# Design review: a nanobody against a stress-response A/B barrel protein

The target is the stress-response A/B barrel domain-containing protein from Pseudonocardiaceae.

Target sequence: MATYVQIFLRPLQARSVQSVVDEVGRAVGTQLLGDPAHLENSYVGVRDGTSVELFVDHGYEDDDDMPFSSHPYMLRFRTLKRDVADARAYMERTYAALKNTGNYSMFSTYDLQDLLHADTVAT

Starting nanobody: QVQLVESGGGLVQPGGSLRLSCVASGFTDEFYTNNWFRQAPGKEREFVAGVIAFLDKTYYADSVKGRFTVSRDDAKNTVYLQMNSLKPEDTGVYYCKRVLFESAESLWGQGTQVTVSS

Structure prediction before any mutation:
Amino acid sequence: MATYVQIFLRPLQARSVQSVVDEVGRAVGTQLLGDPAHLENSYVGVRDGTSVELFVDHGYEDDDDMPFSSHPYMLRFRTLKRDVADARAYMERTYAALKNTGNYSMFSTYDLQDLLHADTVAT
Amino acid sequence: QVQLVESGGGLVQPGGSLRLSCVASGFTDEFYTNNWFRQAPGKEREFVAGVIAFLDKTYYADSVKGRFTVSRDDAKNTVYLQMNSLKPEDTGVYYCKRVLFESAESLWGQGTQVTVSS
């Protein structure tokens, strides 16, 4: 059905949530709009038929070699009108842009089950 | 070109109901958020309720949760705010705001007055 690809982030230095949102927005190339009531601690954008959601604190526990709990920001890509390969390519470009900032410990996953990329930094 | 028009406001007694409509005229992106705000005299505009259309996700301010419901009719390009169990503190001008993601436009309607008074 719907298949998601994700990037998980932990800022290497203390930063405001808004500064992370702004940097991720530049990396994904679209405005990320927050819920005005802040009910879900999430931000949303759309580009080229793919939704991009940034969760500030996703709450997942660690699973196998995926250190979810130490990477509280989750960027989730979901195709709305295009196939999964396009969402994955978009995620891959975003991952590279965020890695190039040098600001994050990060990894990416396919459907929360398969580790795709890992550029994690020990705490 | 794209315009938002609110309607359905009026005078109602406490405990009553109203349904507001926000109609988008013209061509619009299918990827949008649609939020309702209200402003009482002498107060700042405050968020009431909203929908992220392409995720089919709704959210509500604490003050209206359980009493107000957002819904959509895509065939009519309309977002509704069903307001039940109205209280005097719900009085104000209700505004519809829509963000269109693909065109990067943010649009406000002109507002519709809701007055809750015995």

Every structure and every binding outcome described here was computed, not measured in a laboratory. Residues are numbered sequentially along each chain as shown.

## 1. Histidine in place of Tyr59

The first candidate carried one edit, histidine in place of Tyr59 in CDR2 of the binder. Computed binding was essentially unchanged, so the baseline stayed as it was. Tyr59 had rested against the target's Asp35 and Pro36, in a loop. His59 turned instead to the target's Glu40. One set of contacts was exchanged for another, which may be why the prediction hardly moved.

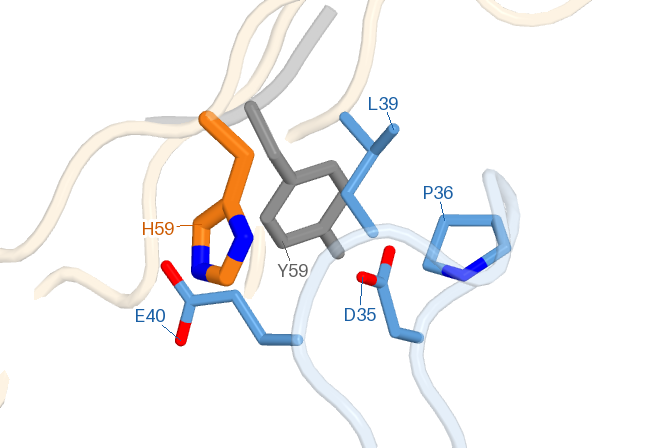
Histidine in place of Tyr59 (old side chain gray, new one orange), with the target's Asp35, Pro36, Leu39 and Glu40 in blue. Dashes in these pictures mark polar contacts in a single prediction; only those that persist from model to model count as bonds in the text.

## 2. Aspartate in place of Phe54

This candidate put aspartate in place of Phe54, also in CDR2. It was predicted to weaken binding severely, and the edit was dropped. In the baseline, Phe54 lay against the target's Val44, Val46, Ser51 and Leu80, a largely greasy patch. The model could not place Asp54 reliably, so its new contacts are unknown. A likely reason for the loss is that a small, charged side chain is a poor substitute for an aromatic ring on a nonpolar surface.

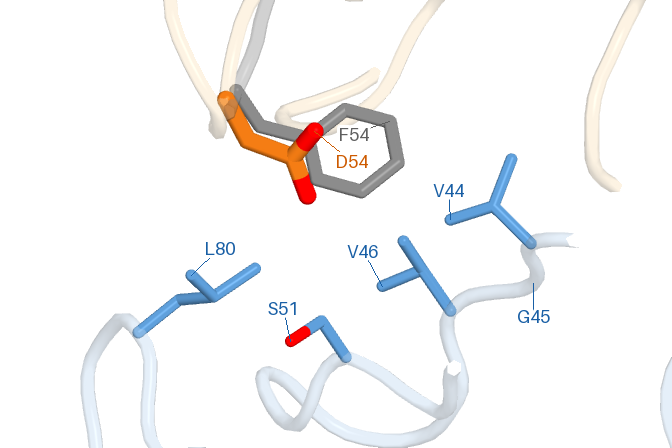
Aspartate in place of Phe54, laid onto the earlier design's pose, near the target's Val44, Gly45, Val46, Ser51 and Leu80.

## 3. Tyrosine in place of Leu55

Here the edit was tyrosine in place of Leu55, the next residue along CDR2. The candidate came out behind the baseline in the prediction and was not kept. Leu55 had touched the target's Glu53. Tyr55 kept that neighbor, added contact with Val44, and formed hydrogen bonds with Ser51 and Glu53. On paper that is a richer set of interactions, so the contacts do not explain the predicted loss.

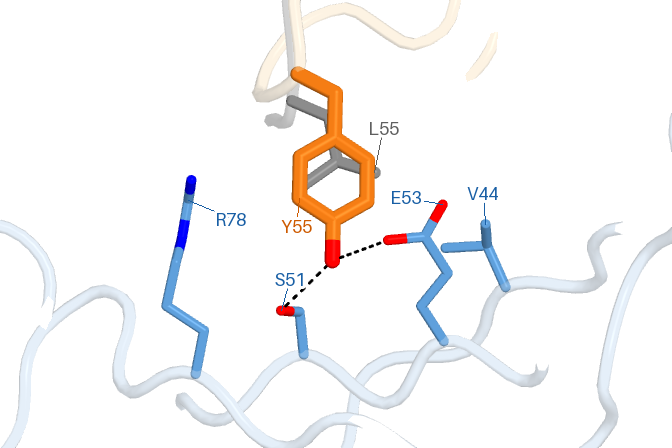
Tyrosine in place of Leu55, with the target's Val44, Ser51, Glu53 and Arg78.

## 4. Leucine in place of Lys57

The fourth candidate had leucine in place of Lys57 in CDR2. Its predicted affinity decreased, and the baseline was retained. Lys57 had made only marginal contact with the target's Glu40 and Ser42, and Leu57 made no lasting contact at all. Since the region holds acidic residues, the loss of a positive charge is a plausible cause, even though the lysine's direct contacts were slight.

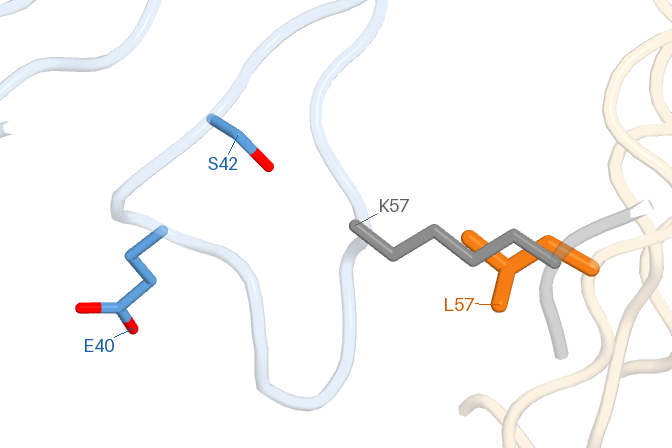
Leucine in place of Lys57, with the target's Glu40 and Ser42.

## 5. Asparagine in place of Phe54

This candidate returned to Phe54, with asparagine in its place. It ranked worse than the baseline in predicted binding, though the drop was smaller than with aspartate. The aromatic side chain had covered Val44, Val46, Ser51 and Leu80 of the target; the model gave no dependable position for Asn54. Asparagine is polar but uncharged, so the pair of results suggests that losing the greasy ring is costly in itself and that a negative charge adds to the penalty.

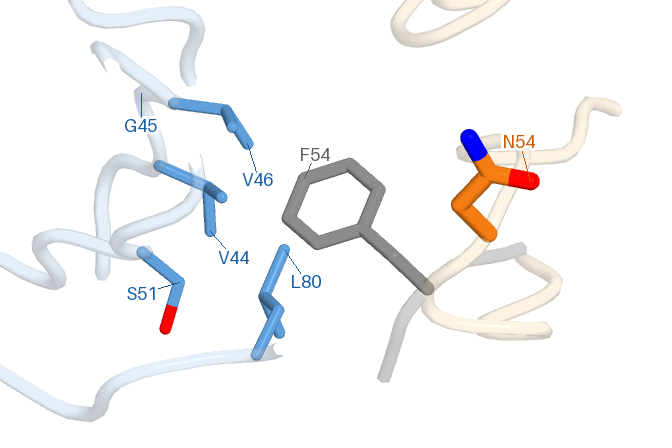
Asparagine in place of Phe54, with the target's Val44, Gly45, Val46, Ser51 and Leu80.

## 6. Arginine in place of Lys57

The edit was arginine in place of Lys57, which preserved the positive charge. Computed binding stayed level with the baseline, and the edit was not carried forward. Where Lys57 had only grazed Glu40 and Ser42, Arg57 formed a salt bridge with the target's Glu53. It also came close to the target's Arg76, another positive charge. The attraction and the repulsion may have roughly cancelled.

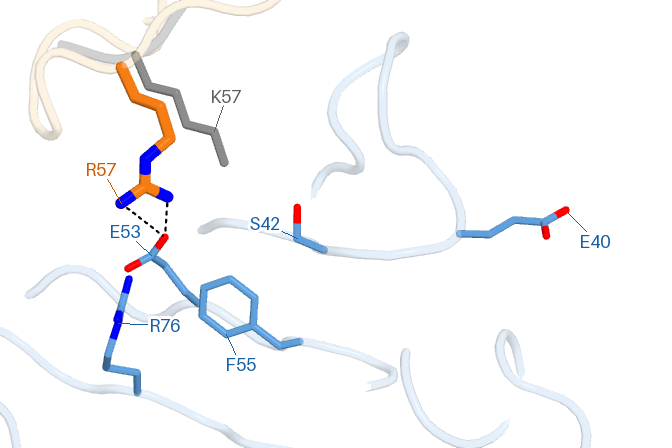
Arginine in place of Lys57, with the target's Glu40, Ser42, Glu53, Phe55 and Arg76.

## 7. Threonine in place of Glu30

This candidate moved to CDR1, with threonine in place of Glu30. The prediction showed no meaningful change, and the baseline stood. Glu30 had paired with the target's Lys81 through a salt bridge, while Thr30 made only fleeting contact with that lysine. An opposite-charge pair was therefore lost at no visible cost, which suggests that this one contributed little to the computed binding.

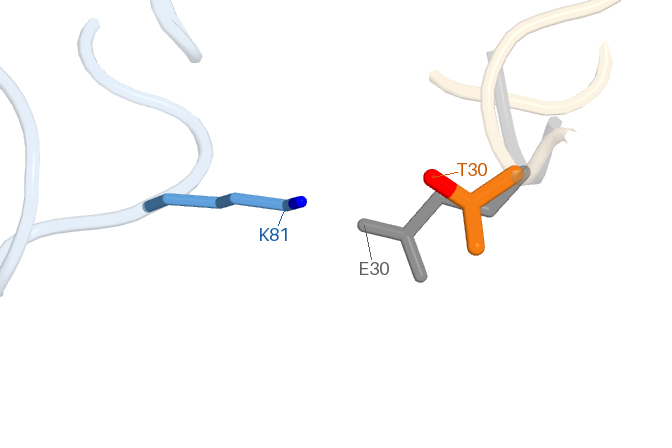
Threonine in place of Glu30, with the target's Lys81.

## 8. Threonine in place of Leu55, isoleucine in place of Tyr59

Two CDR2 edits came together: threonine in place of Leu55 and isoleucine in place of Tyr59. The candidate was predicted to bind far more weakly, and neither edit was kept. Leu55 had touched Glu53, and Tyr59 had sat against Asp35 and Pro36. Neither replacement could be placed with confidence. Isoleucine offers no polar group to a site with an acidic residue, which may have hurt, but the pair was tested only jointly and the blame cannot be divided.

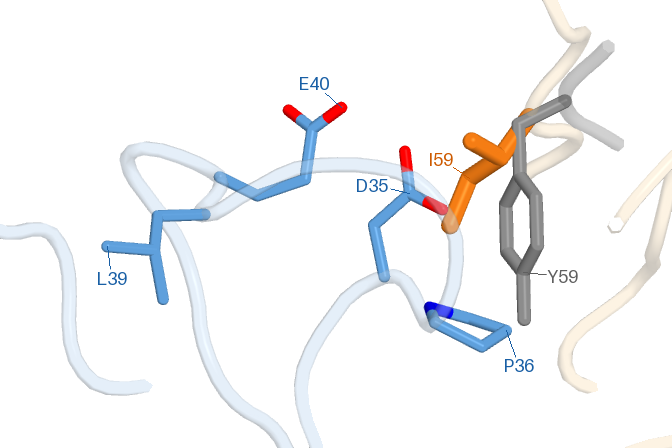
Isoleucine in place of Tyr59, with the target's Asp35, Pro36, Leu39 and Glu40.

## 9. Proline in place of Leu55

The edit was proline in place of Leu55. Predicted affinity decreased, and the baseline was kept. Pro55 touched the target's Val44 rather than Glu53. Nearby, the binder's Lys57 gained a salt bridge with Glu53, but Phe54 lost its contact with Val44, and the binder's Glu102 came close to the target's Asp48, a like charge. The disturbance to Phe54 may have outweighed the new salt bridge.

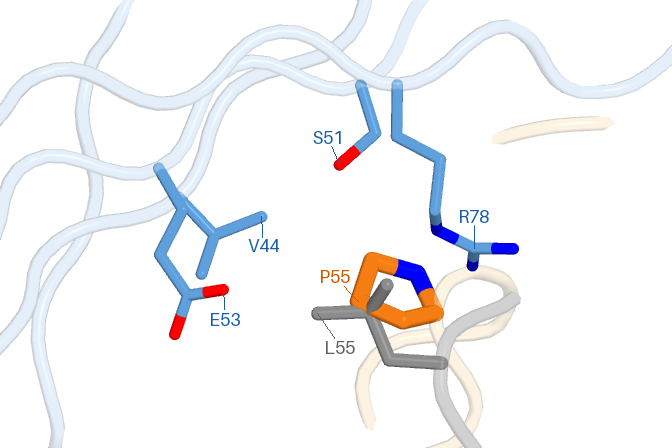
Proline in place of Leu55, with the target's Val44, Ser51, Glu53 and Arg78.

## 10. Isoleucine in place of Leu55, aspartate in place of Phe101

This candidate joined isoleucine in place of Leu55 with aspartate in place of Phe101, in CDR3. Computed binding went down steeply, and both edits were discarded. Phe101 had lain against the target's Leu33, Val44, Gly45 and Val46. The model settled on no clear position for either new residue. A charged aspartate facing that mostly nonpolar surface is a reasonable suspect, although the isoleucine was never tested apart from it.

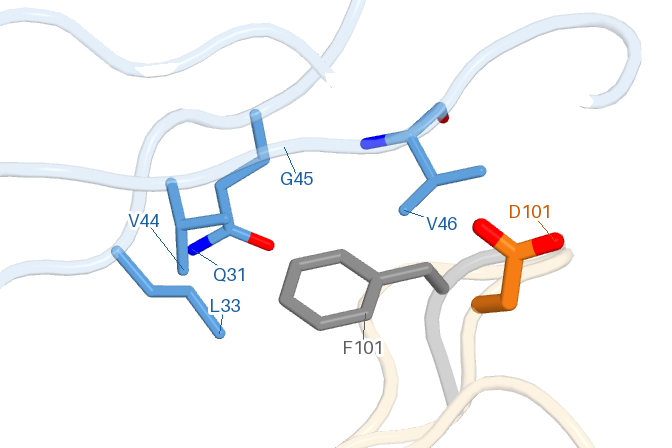
Aspartate in place of Phe101, laid onto the earlier design's pose, near the target's Gln31, Leu33, Val44, Gly45 and Val46.

## 11. Glutamate in place of Leu55

The edit was glutamate in place of Leu55. The candidate came out even with the baseline in the prediction, and the baseline did not change. Glu55 formed a salt bridge with the target's Arg78 and a hydrogen bond with Ser51, but it also sat near Glu53, which shares its negative charge. The binder's Lys57 gained a salt bridge with Glu53. Favorable and unfavorable charge effects may have balanced.

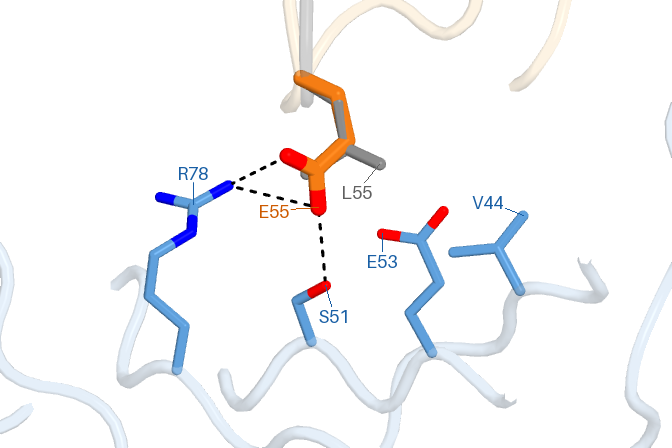
Glutamate in place of Leu55, with the target's Val44, Ser51, Glu53 and Arg78.

## 12. Phenylalanine in place of Glu30

Here phenylalanine stood in place of Glu30. Predicted binding was again about equal to the baseline's, so the edit was not adopted. The salt bridge with Lys81 disappeared, and Phe30 found no stable partner on the target. Elsewhere, the binder's Thr33 gained contact with the target's Leu33, and Phe54 with Gly45. Like the threonine edit, this result suggests that the charge at position 30 matters little to the prediction.

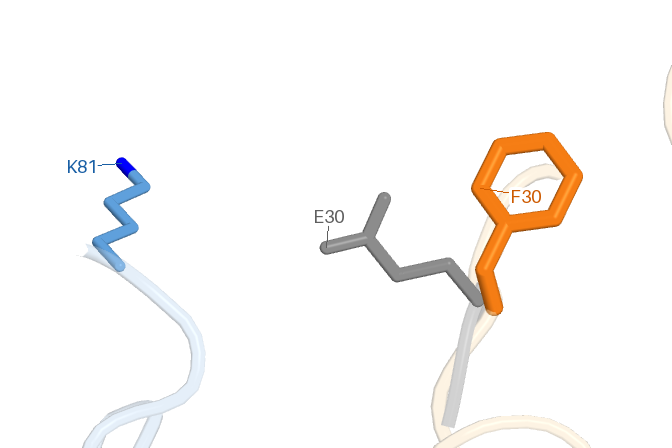
Phenylalanine in place of Glu30, with the target's Lys81.

## 13. Arginine in place of Lys57, arginine in place of Tyr59

This candidate placed arginine at two CDR2 positions, in place of Lys57 and of Tyr59. It was predicted to strengthen binding, and both edits were carried into a new baseline. Arg57 again paired with Glu53 and again sat near Arg76. Arg59 exchanged tyrosine's contacts for a salt bridge with Asp35 and contact with Ala37, while the binder's Phe37 gained contact with Pro36. Arginine at 57 alone had changed nothing, so the gain probably depends on Arg59, alone or in combination; Arg59 was not tested by itself.

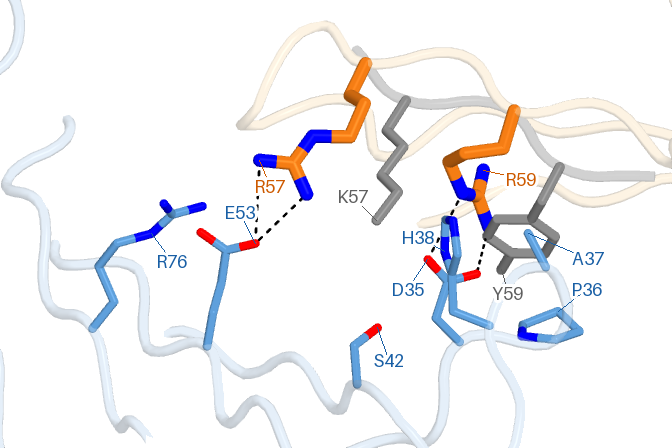
Arginine in place of both Lys57 and Tyr59, with the target's Asp35, Pro36, Ala37, His38, Ser42, Glu53 and Arg76.

## 14. Serine in place of Thr33

On that new baseline, the edit was serine in place of Thr33 in CDR1. The candidate ranked better in predicted affinity, and Ser33 joined the two arginines in the baseline. Thr33 had made slight contact with the target's Leu33; Ser33 made no steady contact. Other binder contacts thinned too: Leu55 with Glu53, Val99 with Leu33, and Phe101 with Gly45. Nothing in these contacts accounts for the improvement.

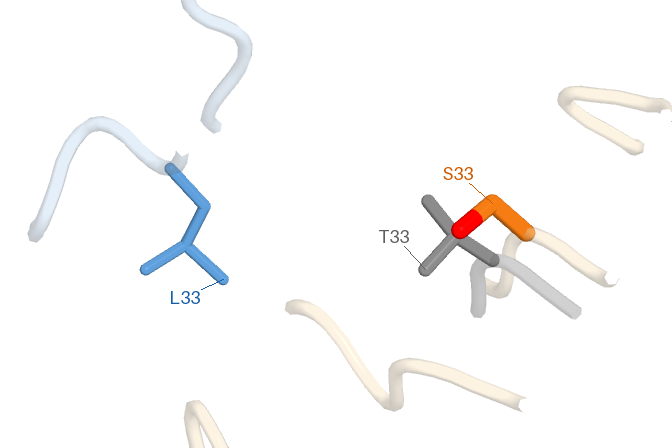
Serine in place of Thr33, with the target's Leu33.

## 15. Leucine in place of Phe31, methionine in place of Leu55

This candidate combined leucine in place of Phe31, in CDR1, with methionine in place of Leu55. Computed binding fell far below the baseline's, and both edits were rejected. Phe31 had rested on the target's Val46, Leu80 and Lys81, whereas Leu55 now had only faint contacts. Neither new side chain was placed confidently. Loss of the aromatic ring at 31 may be the larger factor, but the two edits were not separated.

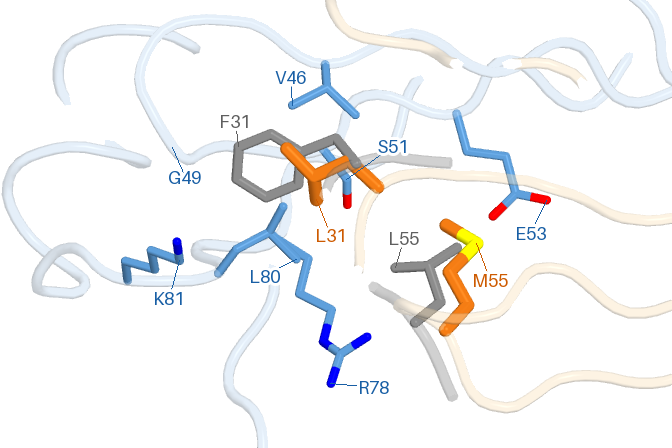
Leucine in place of Phe31 and methionine in place of Leu55, with the target's Val46, Gly49, Ser51, Glu53, Arg78, Leu80 and Lys81.

## 16. Tyrosine in place of Arg59, leucine in place of Phe101

The edits were tyrosine in place of Arg59, restoring the starting residue, and leucine in place of Phe101. The candidate was predicted to weaken binding greatly, and the baseline stood. Tyr59 still touched Asp35 but lost the salt bridge and the contacts with Ala37 and His38. Leu101 kept Val46 but lost Leu33 and Val44. New contacts elsewhere, such as the binder's Phe47 with Leu39, did not compensate. Lost charge pairing and a smaller nonpolar side chain could each have contributed.

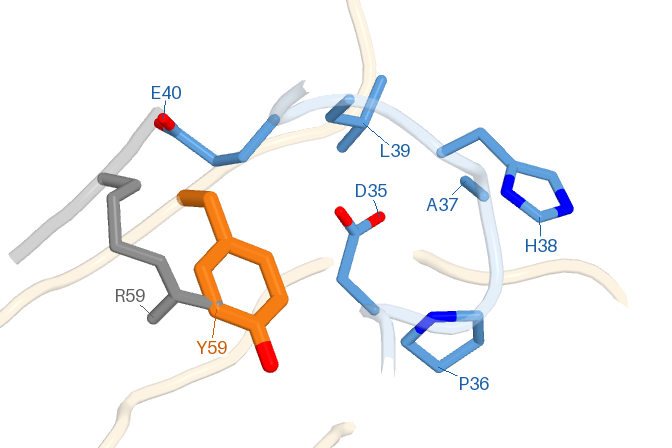
Tyrosine in place of Arg59, with the target's Asp35, Pro36, Ala37, His38, Leu39 and Glu40.

## The final design

The best design carried Ser33, Arg57 and Arg59, and its predicted affinity was far higher than the starting nanobody's. Confidence in its modelled interface was moderate.

Final nanobody: QVQLVESGGGLVQPGGSLRLSCVASGFTDEFYSNNWFRQAPGKEREFVAGVIAFLDRTRYADSVKGRFTVSRDDAKNTVYLQMNSLKPEDTGVYYCKRVLFESAESLWGQGTQVTVSS

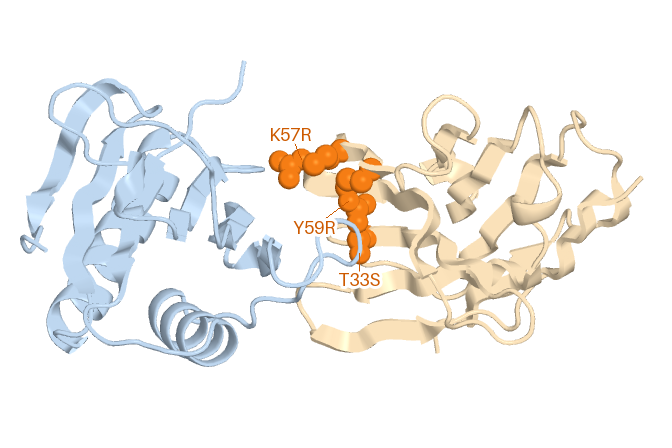
The whole final complex, with the target pale blue, the binder pale orange and the changed side chains as orange spheres.

## What this target wants from a binder

The predictions favored aromatic side chains against the target's nonpolar patch around Val44, Val46 and Leu80. Phe54 had the clearest support: both polar replacements were predicted to hurt, the charged one more. Phe31 and Phe101 touched the same patch and are best kept, though their replacements were tested only alongside other edits.

Beside that patch, the acidic residues Asp35 and Glu53 suited positive charge. Arginine at 59, together with arginine at 57, came with a predicted gain. At 57, lysine and arginine performed alike and leucine did worse, so a positive charge is the safer choice there.

Position 55 rewarded no edit. Glutamate was tolerated, tyrosine and proline were predicted to hurt, and the other replacements were never tested alone. Position 30 was permissive, and its salt bridge with Lys81 appeared dispensable. Serine at 33 was favored for reasons the contacts do not reveal. Above all, the predictions advised against polar or acidic side chains at 54, and against assuming that more contacts mean tighter binding.